Substitutions in an antibody Fv against a SUI1 domain-containing protein

The starting design was an antibody Fv that sat across the strands and neighboring loops of its target, a SUI1 domain-containing protein from a seed plant. All structures and binding effects described here were computed, and none was measured.

Target sequence: MSELDDQIPTAFDPFADANADDSGAGSKEYVHIRVQQRNGRKSLTTVQGLKKEFSYNKILKDVKKEFCCNGTVVQDPELGQVIQLQGDQRKNVSTFLVQAGIVKKDHIKIHGF

Starting design: VH: QVQLQESGPGLVKPSETLSLTCTVSGFPVSRSAWHWVRQAPGKGLEWLGVITRRGTTYYNTPFTSRLTISVDTSKNQFSLKLSSVTAADTAVYYCARWTLYGEAHWGQGTLVTVSS VL: EIVLTQSPDFQSVTPKEKVTITCRASQSVAFNLHWYQQKPDQSPKLLIKHADQLDSGIPSRFSGSGSGTDFTLTINSLEAEDAATYYCQQSLQVLKTFGQGTKLEIK

Modelled complex:
């Protein structure tokens, strides 16, 4: 039985879920909510995969106001626009996106460290 | 552990194409974005460009007409070609992997001199 | 293009002293600002990520602060091995940019 530890493999693969499913015509597009914490106590929450027709800056503004957290929209070469929030905001932002009708609950994948 | 190693000719003649390869160990080249950076002697760091998992490339503005970045998954490598070089392209060239989550891995760098 | 301007360009410092280096961005990068150390003939080494997070294995005498446009790297008690050139880098945009560098020498 392998040891249950939360150690990240030699190199973190932020695309692991996308790389695992490359065969589906009509594959669902998921919104991925991740928390990353390395070498410290501070957490960083990212939200990727929101549909392009949504205003990321407006969503970010509303999330910051609702949860009193810092954040920005980052332009990533792989992921495009990514909402980046300070702290572990996984529950807060997932609930907000569902309640606002931006993403259906079954189209959100929440990831840990 | 991800390791990156640059290789290629250390001397390139003016007007020719500078060609470098970065060999990646410990991580599949097909599963990340990969960067090239250079540093002229005694100068600062200059970002050149990136290639994504899907083969999309983004180049720094001065290099858009001369720079090509590509991937060879069978050799777990990615490459840089810079055409029409001049003495101004003399630099140490680095390959790198950076993630949105704060990982940074750099090669050791390789000096390329552009000279007759 | 986001321009990063470091200050000072050069500093001669006494061991055990506190050293500060600043980086100013031409527009807000929020906390997407990183600090690298580069010694002669070596590749850059990440010190501080996301403005204030120490990278693994970096001594606690290094710290970072700031957000938006103004950032500071601090070395609280300079060691001789800290003589190097320091660069800030922004990662807000696909196009990455670096500051011009700050060279620290030991008196």
């Amino acid at each position: 039985m392998s040891e249950l530890d939360d150690q990240i493999p030699t190199a973190f693969d932020p695309f692991a879920d996308a790389n695992a499913d490359d065969s589906g015509a009509g594959s669902k597009e998921y919104v991925h909510i991740r928390v990353q914490q390395r070498n410290g106590r501070k957490s960083l929450t990212t939200v990727q995969g929101l549909k392009k027709e949504f205003s990321y800056n407006k969503i970010l503004k509303d999330v910051k106001k609702e949860f009193c957290c810092n954040g920005t929209v980052v332009q990533d070469p792989e992921l495009g626009q990514v909402i980046q929030l300070q702290g572990d905001q996984r529950k807060n932002v997932s609930t907000f996106l569902v309640q606002a009708g931006i993403v259906k609950k079954d189209h959100i994948k929440i990831h840990g460290f | 552990q991800v390791q990156l190693q640059e290789s290629g000719p250390g001397l390139v003649k003016p007007s020719e194409t500078l060609s470098l390869t970065c060999t990646v160990s410990g991580f599949p080249v097909s599963r990340s974005a990969w960067h090239w950076v250079r540093q002229a002697p005694g100068k600062g760091l200059e970002w050149l460009g990136v290639i994504t998992r899907r083969g999309t490339t983004y180049y720094n503005t001065p290099f858009t007409s001369r720079l090509t970045i590509s991937v060879d998954t069978s050799k777990n490598q990615f490459s840089l070609k810079l055409s029409s070089v001049t003495a101004a392209d003399t630099a140490v060239y680095y390959c790198a992997r950076w993630t949105l989550y704060g990982e940074a891995h750099w090669g050791q760098g390789t000096l390329v001199t552009v000279s007759s | 293009e986001i321009v990063l301007t470091q200050s000072p360009d050069f500093q001669s410092v006494t061991p055990k002293e506190k050293v500060t280096i600043t980086c100013r961005a031409s527009q807000s990068v929020a906390f997407n600002l990183h600090w690298y150390q580069q010694k002669p003939d070596q590749s850059p080494k990440l010190l501080i990520k996301h403005a204030d997070q120490l990278d693994s294995g970096i001594p606690s005498r290094f710290s970072g602060s700031g957000s938006g446009t103004d950032f500071t790297l601090t070395i609280n008690s300079l060691e001789a091995e800290d003589a190097a050139t320091y660069y800030c880098q922004q990662s807000l945009q696909v196009l990455k940019t670096f500051g011009q560098g700050t060279k620290l020498e030991i008196k």

Heavy- and light-chain residues carry the prefixes H: and L:, and unprefixed residues belong to the target. Numbering runs sequentially along each chain and follows no antibody scheme.

CDR-H2 lay against the target loop containing Pro77 and Glu78, while CDR-H1 reached Ala11 and Asp13. From CDR-H3, H:Leu100 touched Val74 and Val82, and H:Tyr101 lay among Phe12, Arg34, Gln36 and Thr46. The light chain covered the strands around Leu44 and Gln84, and CDR-L3 formed backbone hydrogen bonds with Gln75.

Taken together, H:T52H, L:D55Y and L:V94H appeared to disfavor predicted binding strongly. H:Thr52 had rested against Pro77 and Glu78, and L:Val94 against Gln75 and Pro77, while L:Asp55 had no lasting contact. The mutant could not be placed reliably, so crowding of Pro77 by the larger histidines was only a possible explanation. The starting design remained the running best.

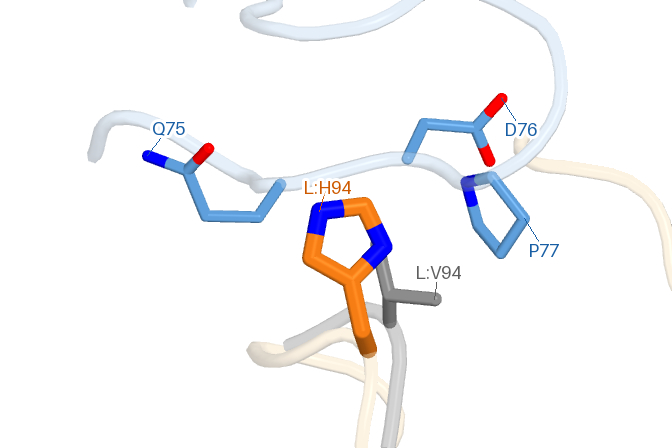
L:V94H is shown near Gln75, Asp76 and Pro77, with the old side chain gray, the new one orange and target residues blue. Each close-up shows one of several predicted models, with close polar atoms joined by dashes; the text counts only contacts that most of the models share.

H:R53K with L:V94T was, by prediction, a probable impairment. Lysine kept the arginine's salt bridge to Glu78 but lost Phe15. Threonine kept the backbone bond to Gln75 but lost valine's packing against Gln75 and Pro77. As the pose shifted, H:Tyr101 left Phe12 and Thr46, and H:Arg54 gained a salt bridge to Asp22. The lost packing may have outweighed that gain, and neither substitution was kept.

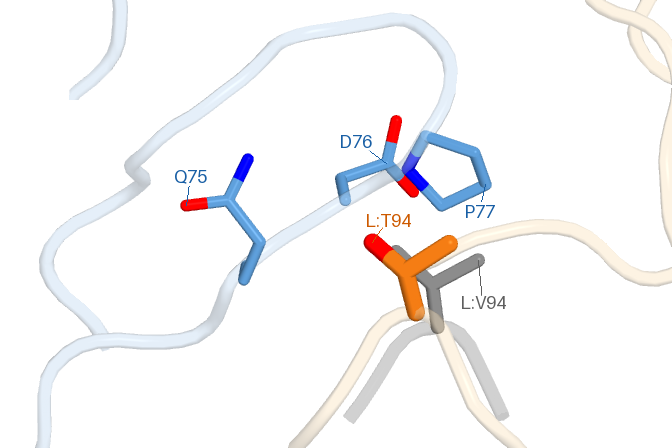
L:V94T is shown beside Gln75, Asp76 and Pro77.

What H:Y101D did, basically, was reduce predicted binding. Tyrosine had spanned Phe12, Arg34, Gln36 and Thr46, hydrogen-bonding to the threonine. In a shifted pose, aspartate packed only against Gln36, although its backbone bonded to Gln36 and Arg38. A short, charged side chain probably could not cover the surface that the ring had, and the tyrosine stayed.

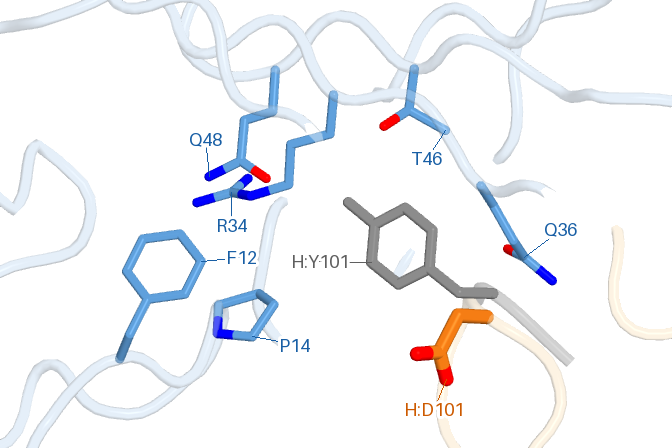
H:Y101D is shown among Phe12, Arg34, Gln36 and Thr46.

Judged against the running best, the L:S56T mutant's modelled hold on the target was neither firmer nor looser. Neither side chain made a lasting contact from this CDR-L2 position, so the extra methyl group presumably had little to act on. Elsewhere H:Thr99 picked up Phe12, but the substitution was not kept.

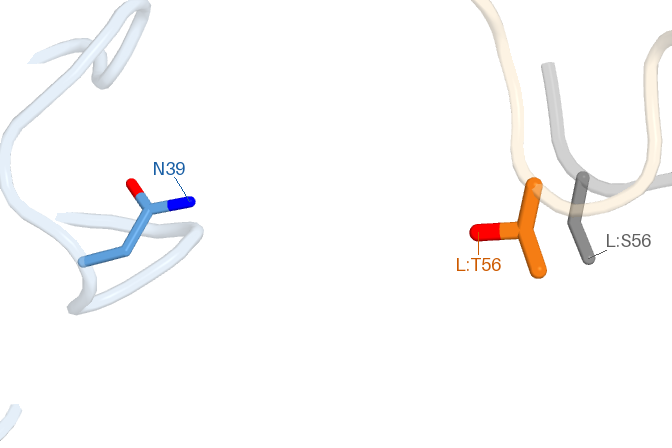
L:S56T is shown with Asn39.

As a set, H:R53K, H:Y101T and L:L92I appeared to disfavor computed binding. Lysine lost Phe15 and the Glu78 salt bridge, and threonine offered only a backbone bond to Gln36 in place of tyrosine's broad contact. Isoleucine preserved leucine's contacts with Val74 and Gln75. The pose moved, and H:Leu100 lost Val74. The result again fitted a need for the tyrosine ring, without isolating it, and the set was dropped.

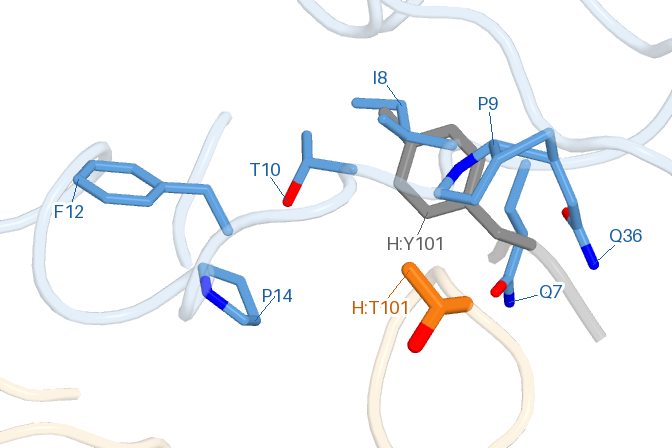
H:Y101T is shown with Phe12, Pro14 and Gln36.

For predicted binding, H:E103V was a probable wash. This CDR-H3 glutamate had touched Phe12 and hydrogen-bonded to its backbone. Valine leaned on Ala11 and Asp13 instead, while H:Arg97 gained a salt bridge to Asp13 and H:Phe27 reached Ala16. One set of contacts seemed to replace another of similar worth, and the glutamate stayed.

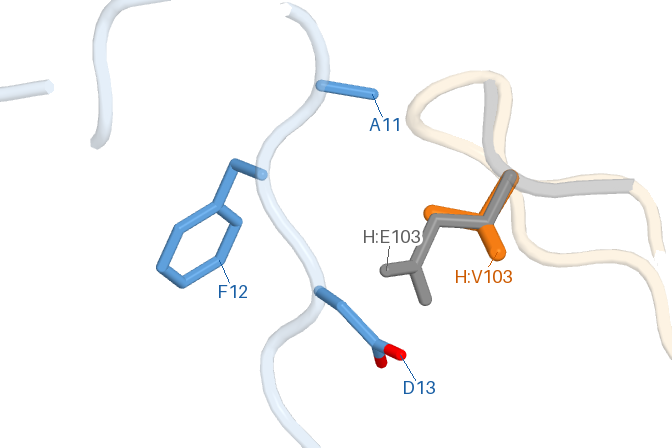
H:E103V is shown near Ala11, Phe12 and Asp13, with the old binder laid onto the new pose.

What H:R31S and H:R53Q did, in essence, was leave predicted binding as it was. The arginines' respective salt bridges to Asp13 and Glu78 disappeared, as did their contacts with Asn19 and Phe15. The new serine only grazed Glu78, but glutamine packed against it and bonded to its backbone, and H:Ser32 gained a hydrogen bond to it. H:Tyr101 also rearranged its contacts. Neutral hydrogen bonds may have offset the lost charge pairs. The running best was unchanged.

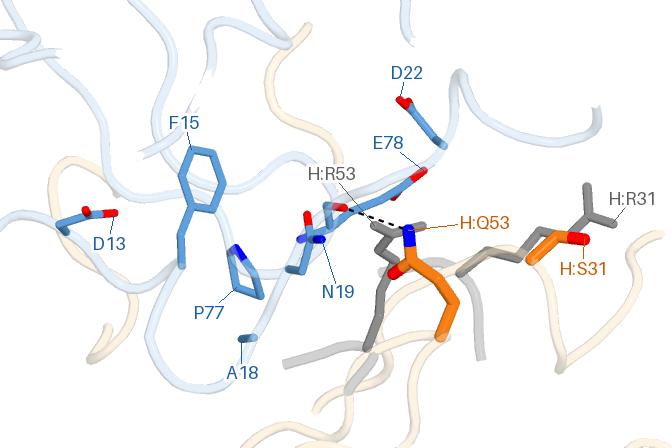
H:R53Q and H:R31S are shown with Asp13, Phe15, Asn19 and Glu78.

Compared with the running best, the H:S32G mutant's predicted hold was firmer. Serine and glycine alike hardly touched Glu78 from this CDR-H1 position, and the gains came nearby. The backbone of H:Ala33 now bonded to Glu78, and H:Arg53 bonded to the backbones of Pro77 and Glu78. Glycine's small size and flexibility probably let the heavy-chain loops settle against this target loop. H:S32G was carried forward.

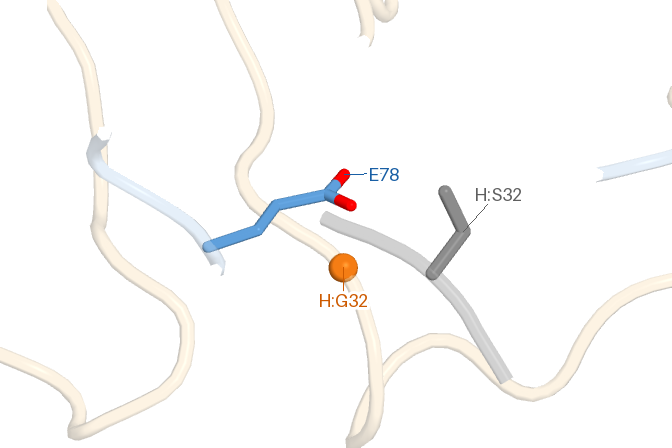
H:S32G is shown beside Glu78.

Taken on its own, H:L100F appeared binding-neutral in the prediction. Leucine had by now been touching Val74, Leu79 and Val82, and phenylalanine added Thr46 and Asp76. However, the pose shifted and L:Gln53 lost contact with Arg38. The patch seemed to tolerate a ring without rewarding the extra bulk, and the substitution was set aside.

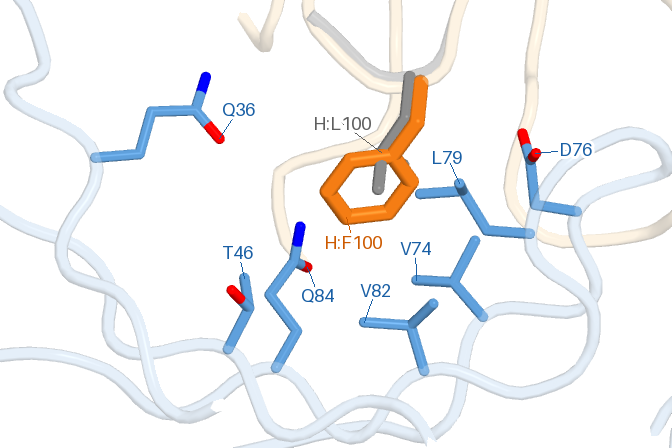
H:L100F is shown with Thr46, Val74, Asp76, Leu79 and Val82, with the old binder laid onto the new pose.

H:L100K with L:L92D was computed to be a probable impairment, and a large one. Both leucines had lain against Val74, the heavy-chain one also meeting Leu79 and Val82. No dependable structure emerged for the mutant, but burying charges against this nonpolar patch would plausibly be costly. Both leucines remained.

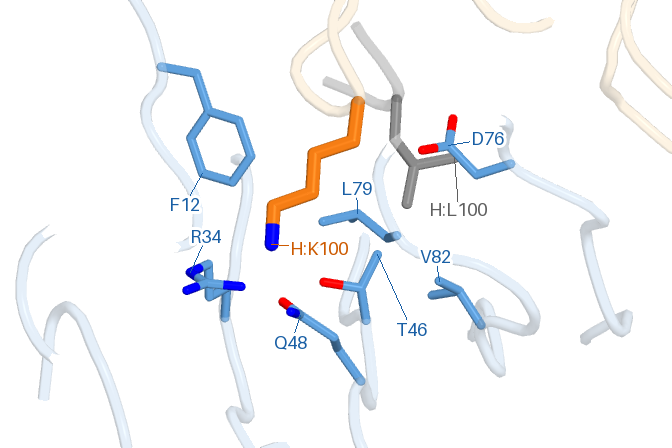
H:L100K is shown near Asp76, Leu79 and Val82, with the mutant laid onto the earlier design's pose.

What H:L100V and L:Q53F did together was boost predicted binding. Valine kept Val74 and Val82 and exchanged Leu79 for Asp76. In CDR-L2, phenylalanine gave up glutamine's hydrogen bond to Gln36, kept Arg38 and added Gln37. A compact nonpolar residue may have suited the Val74 patch, though the two effects could not be separated. This mutant became the running best.

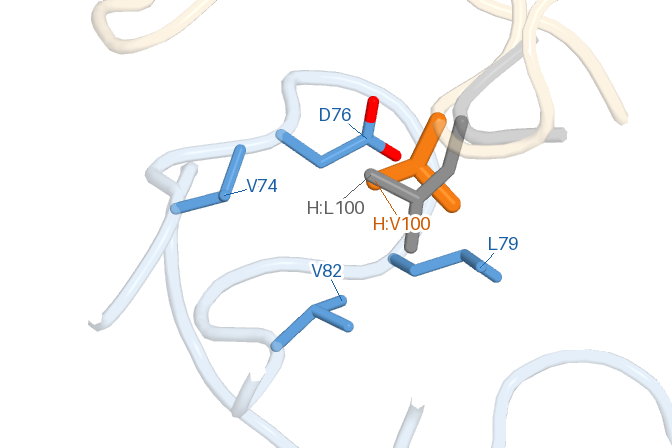
H:L100V is shown with Val74, Asp76, Leu79 and Val82, with the old binder laid onto the new pose.

Against that running best, the mutant carrying H:R53K and H:R54N was expected to hold neither more firmly nor more loosely. Lysine retained the backbone bond to Pro77, which requires no particular side chain, and added contact with Glu78. Neither H:Arg54 nor its replacement engaged the target steadily. So little change fitted the outcome, and the pair was not adopted.

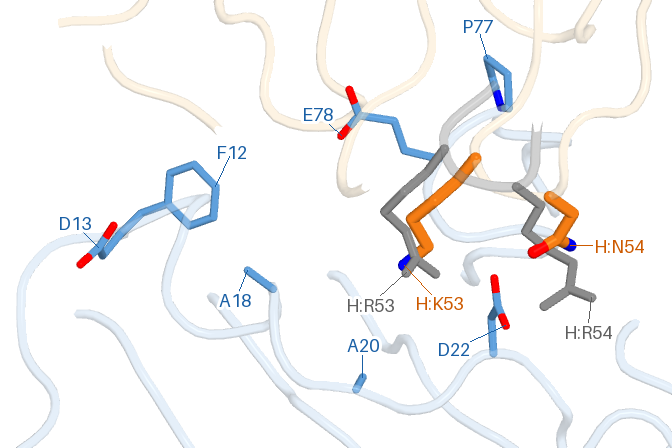
H:R53K and H:R54N are shown with Asp22, Pro77 and Glu78.

In combination, H:R31K, H:T52Y and H:V100R appeared to disfavor modelled binding severely. H:Arg31 had only brushed Glu78, whereas H:Thr52 had sat against Pro77 and H:Val100 against Val74, Asp76 and Val82. The mutant's placement was uncertain. A bulky ring beside Pro77 or a long, charged side chain on the valines could have been responsible, and the set was discarded.

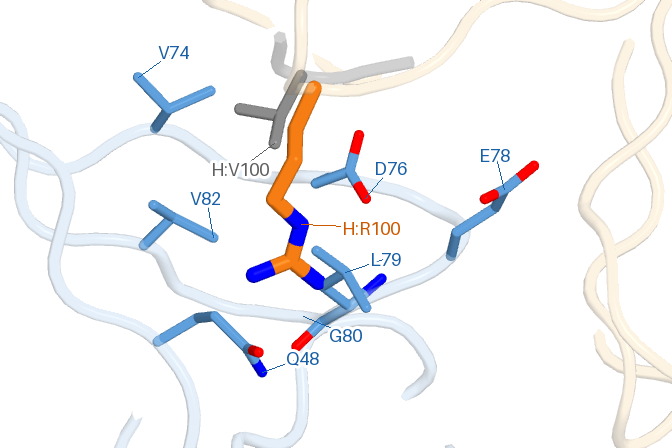
H:V100R is shown near Val74, Asp76 and Val82, with the mutant laid onto the earlier design's pose.

H:R54D, L:F31L and L:F53Q amounted to a probable improvement in predicted binding. H:Asp54, like the arginine, had no steady contact. L:Leu31 kept Gln86 and added Arg38. The restored L:Gln53 stayed against Arg38 and hydrogen-bonded to Gln36 and the backbone of Gln37, which a phenyl ring cannot do. The pose shifted, bringing H:Phe27 and H:Arg31 back to Asp13 and H:Arg53 back to Phe15. A better match to the polar strand may have helped, but no substitution could be credited alone. All three were carried forward.

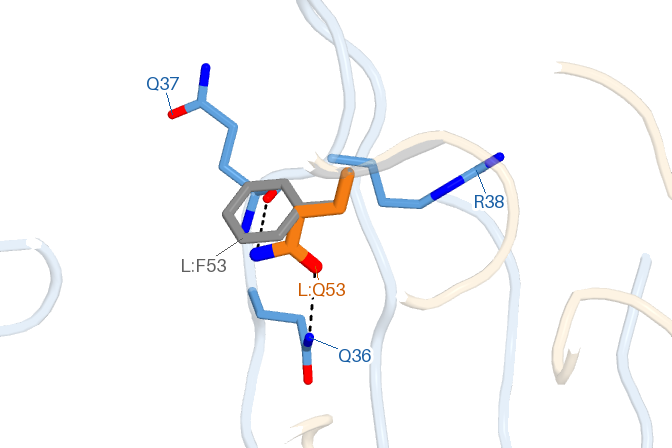
L:F53Q is shown with Gln36, Gln37 and Arg38, with the old binder laid onto the new pose.

What H:A33R, L:H50V and L:V94H did was sharply reduce predicted binding. H:Ala33 had fitted against Pro77 and Glu78, L:His50 had bonded to Gln36 and touched Leu44, and L:Val94 had met Gln75 and Pro77. Without a trustworthy pose, crowding at Pro77 and loss of the histidine's hydrogen bond remained conjectures. The running best stood.

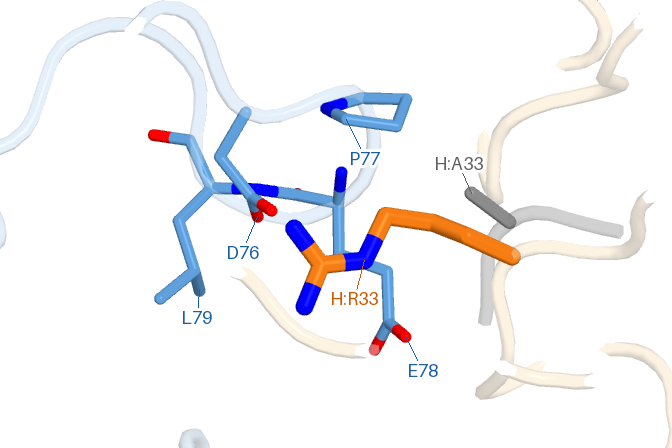
H:A33R is shown near Pro77 and Glu78, with the mutant laid onto the earlier design's pose.

Set against the running best, the mutant with H:F27D, H:A33D and L:K96N had a far looser computed hold. H:Phe27 had covered Ala11 and Asp13, H:Ala33 had adjoined Pro77 and Glu78, and L:Lys96 had only skimmed Gln75 and Pro77. The new contacts could not be determined, but aspartates beside Asp13 and Glu78 would likely be repelled. None of the substitutions was kept.

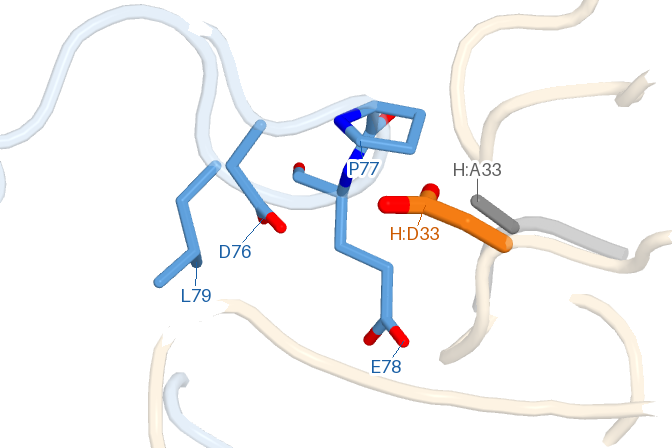
H:A33D is shown near Asp76, Pro77 and Glu78, with the mutant laid onto the earlier design's pose.

Taken as a pair, L:N32Y and L:Q93Y appeared to disfavor predicted binding strongly. L:Tyr32 replaced asparagine's hydrogen bond to Gln84 with packing against Val74 and Gln84, while L:Tyr93, like the glutamine, scarcely reached Gln75. L:Asp52 lost Asn39 and L:Val94 lost its packing against Gln75, although L:Lys96 gained Pro77. The missing hydrogen bond may have mattered, but these modest changes did not fully explain so large a drop. The pair was rejected.

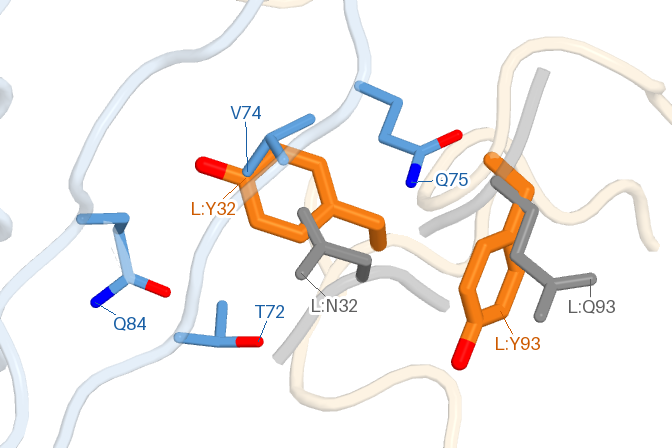
L:N32Y and L:Q93Y are shown with Thr72, Val74, Gln75 and Gln84.

The top-ranked design of the series differed from the start by H:S32G, H:R54D, H:L100V and L:F31L, with L:Gln53 back in place. Its predicted binding ranked far above that of the start, and its interface was modelled with confidence.

Final design: VH: QVQLQESGPGLVKPSETLSLTCTVSGFPVSRGAWHWVRQAPGKGLEWLGVITRDGTTYYNTPFTSRLTISVDTSKNQFSLKLSSVTAADTAVYYCARWTVYGEAHWGQGTLVTVSS VL: EIVLTQSPDFQSVTPKEKVTITCRASQSVALNLHWYQQKPDQSPKLLIKHADQLDSGIPSRFSGSGSGTDFTLTINSLEAEDAATYYCQQSLQVLKTFGQGTKLEIK

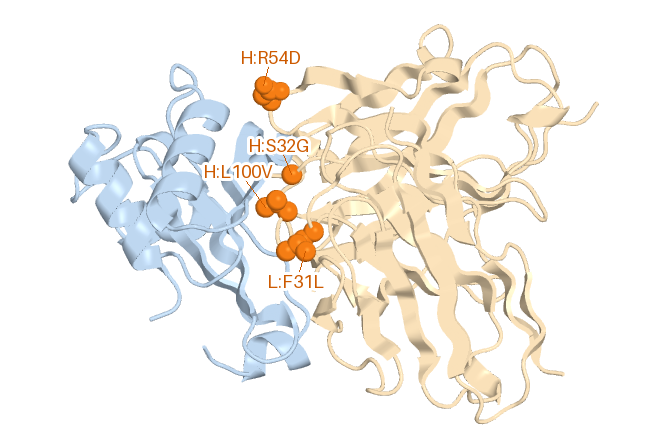
The whole final complex is shown with the target pale blue, the binder pale orange and the side chains that differ from the start as orange spheres.

The predictions favored small residues facing the Pro77 and Glu78 loop. H:Gly32 was the only substitution to help in isolation, and H:Ala33, H:Thr52 and L:Val94 sat closely around the proline. H:Arg53 bonded to this loop's backbone, though lysine and glutamine were each tolerated there in one combination. The Val74 patch suited nonpolar side chains such as H:Val100 and L:Leu92, and the surface around Phe12, Arg34 and Thr46 favored the large, hydrogen-bonding ring of H:Tyr101. Polar light-chain residues matched the polar strands, with L:Asn32 at Gln84, L:His50 and L:Gln53 at Gln36, and L:Asp52 at Arg38 and Lys42. H:Phe27 and H:Arg31 supplied packing and a complementary charge at Asp13.

The predictions argued against shortening H:Tyr101 and, on the less direct evidence of combined substitutions, against bulk around Pro77 or at L:Asn32, charges on the Val74 patch, and acidic residues facing Asp13 or Glu78. Overall they favored a close fit with backbone hydrogen bonds along Gln75 to Glu78, nonpolar contact at Val74, and polar partners for the target's glutamines.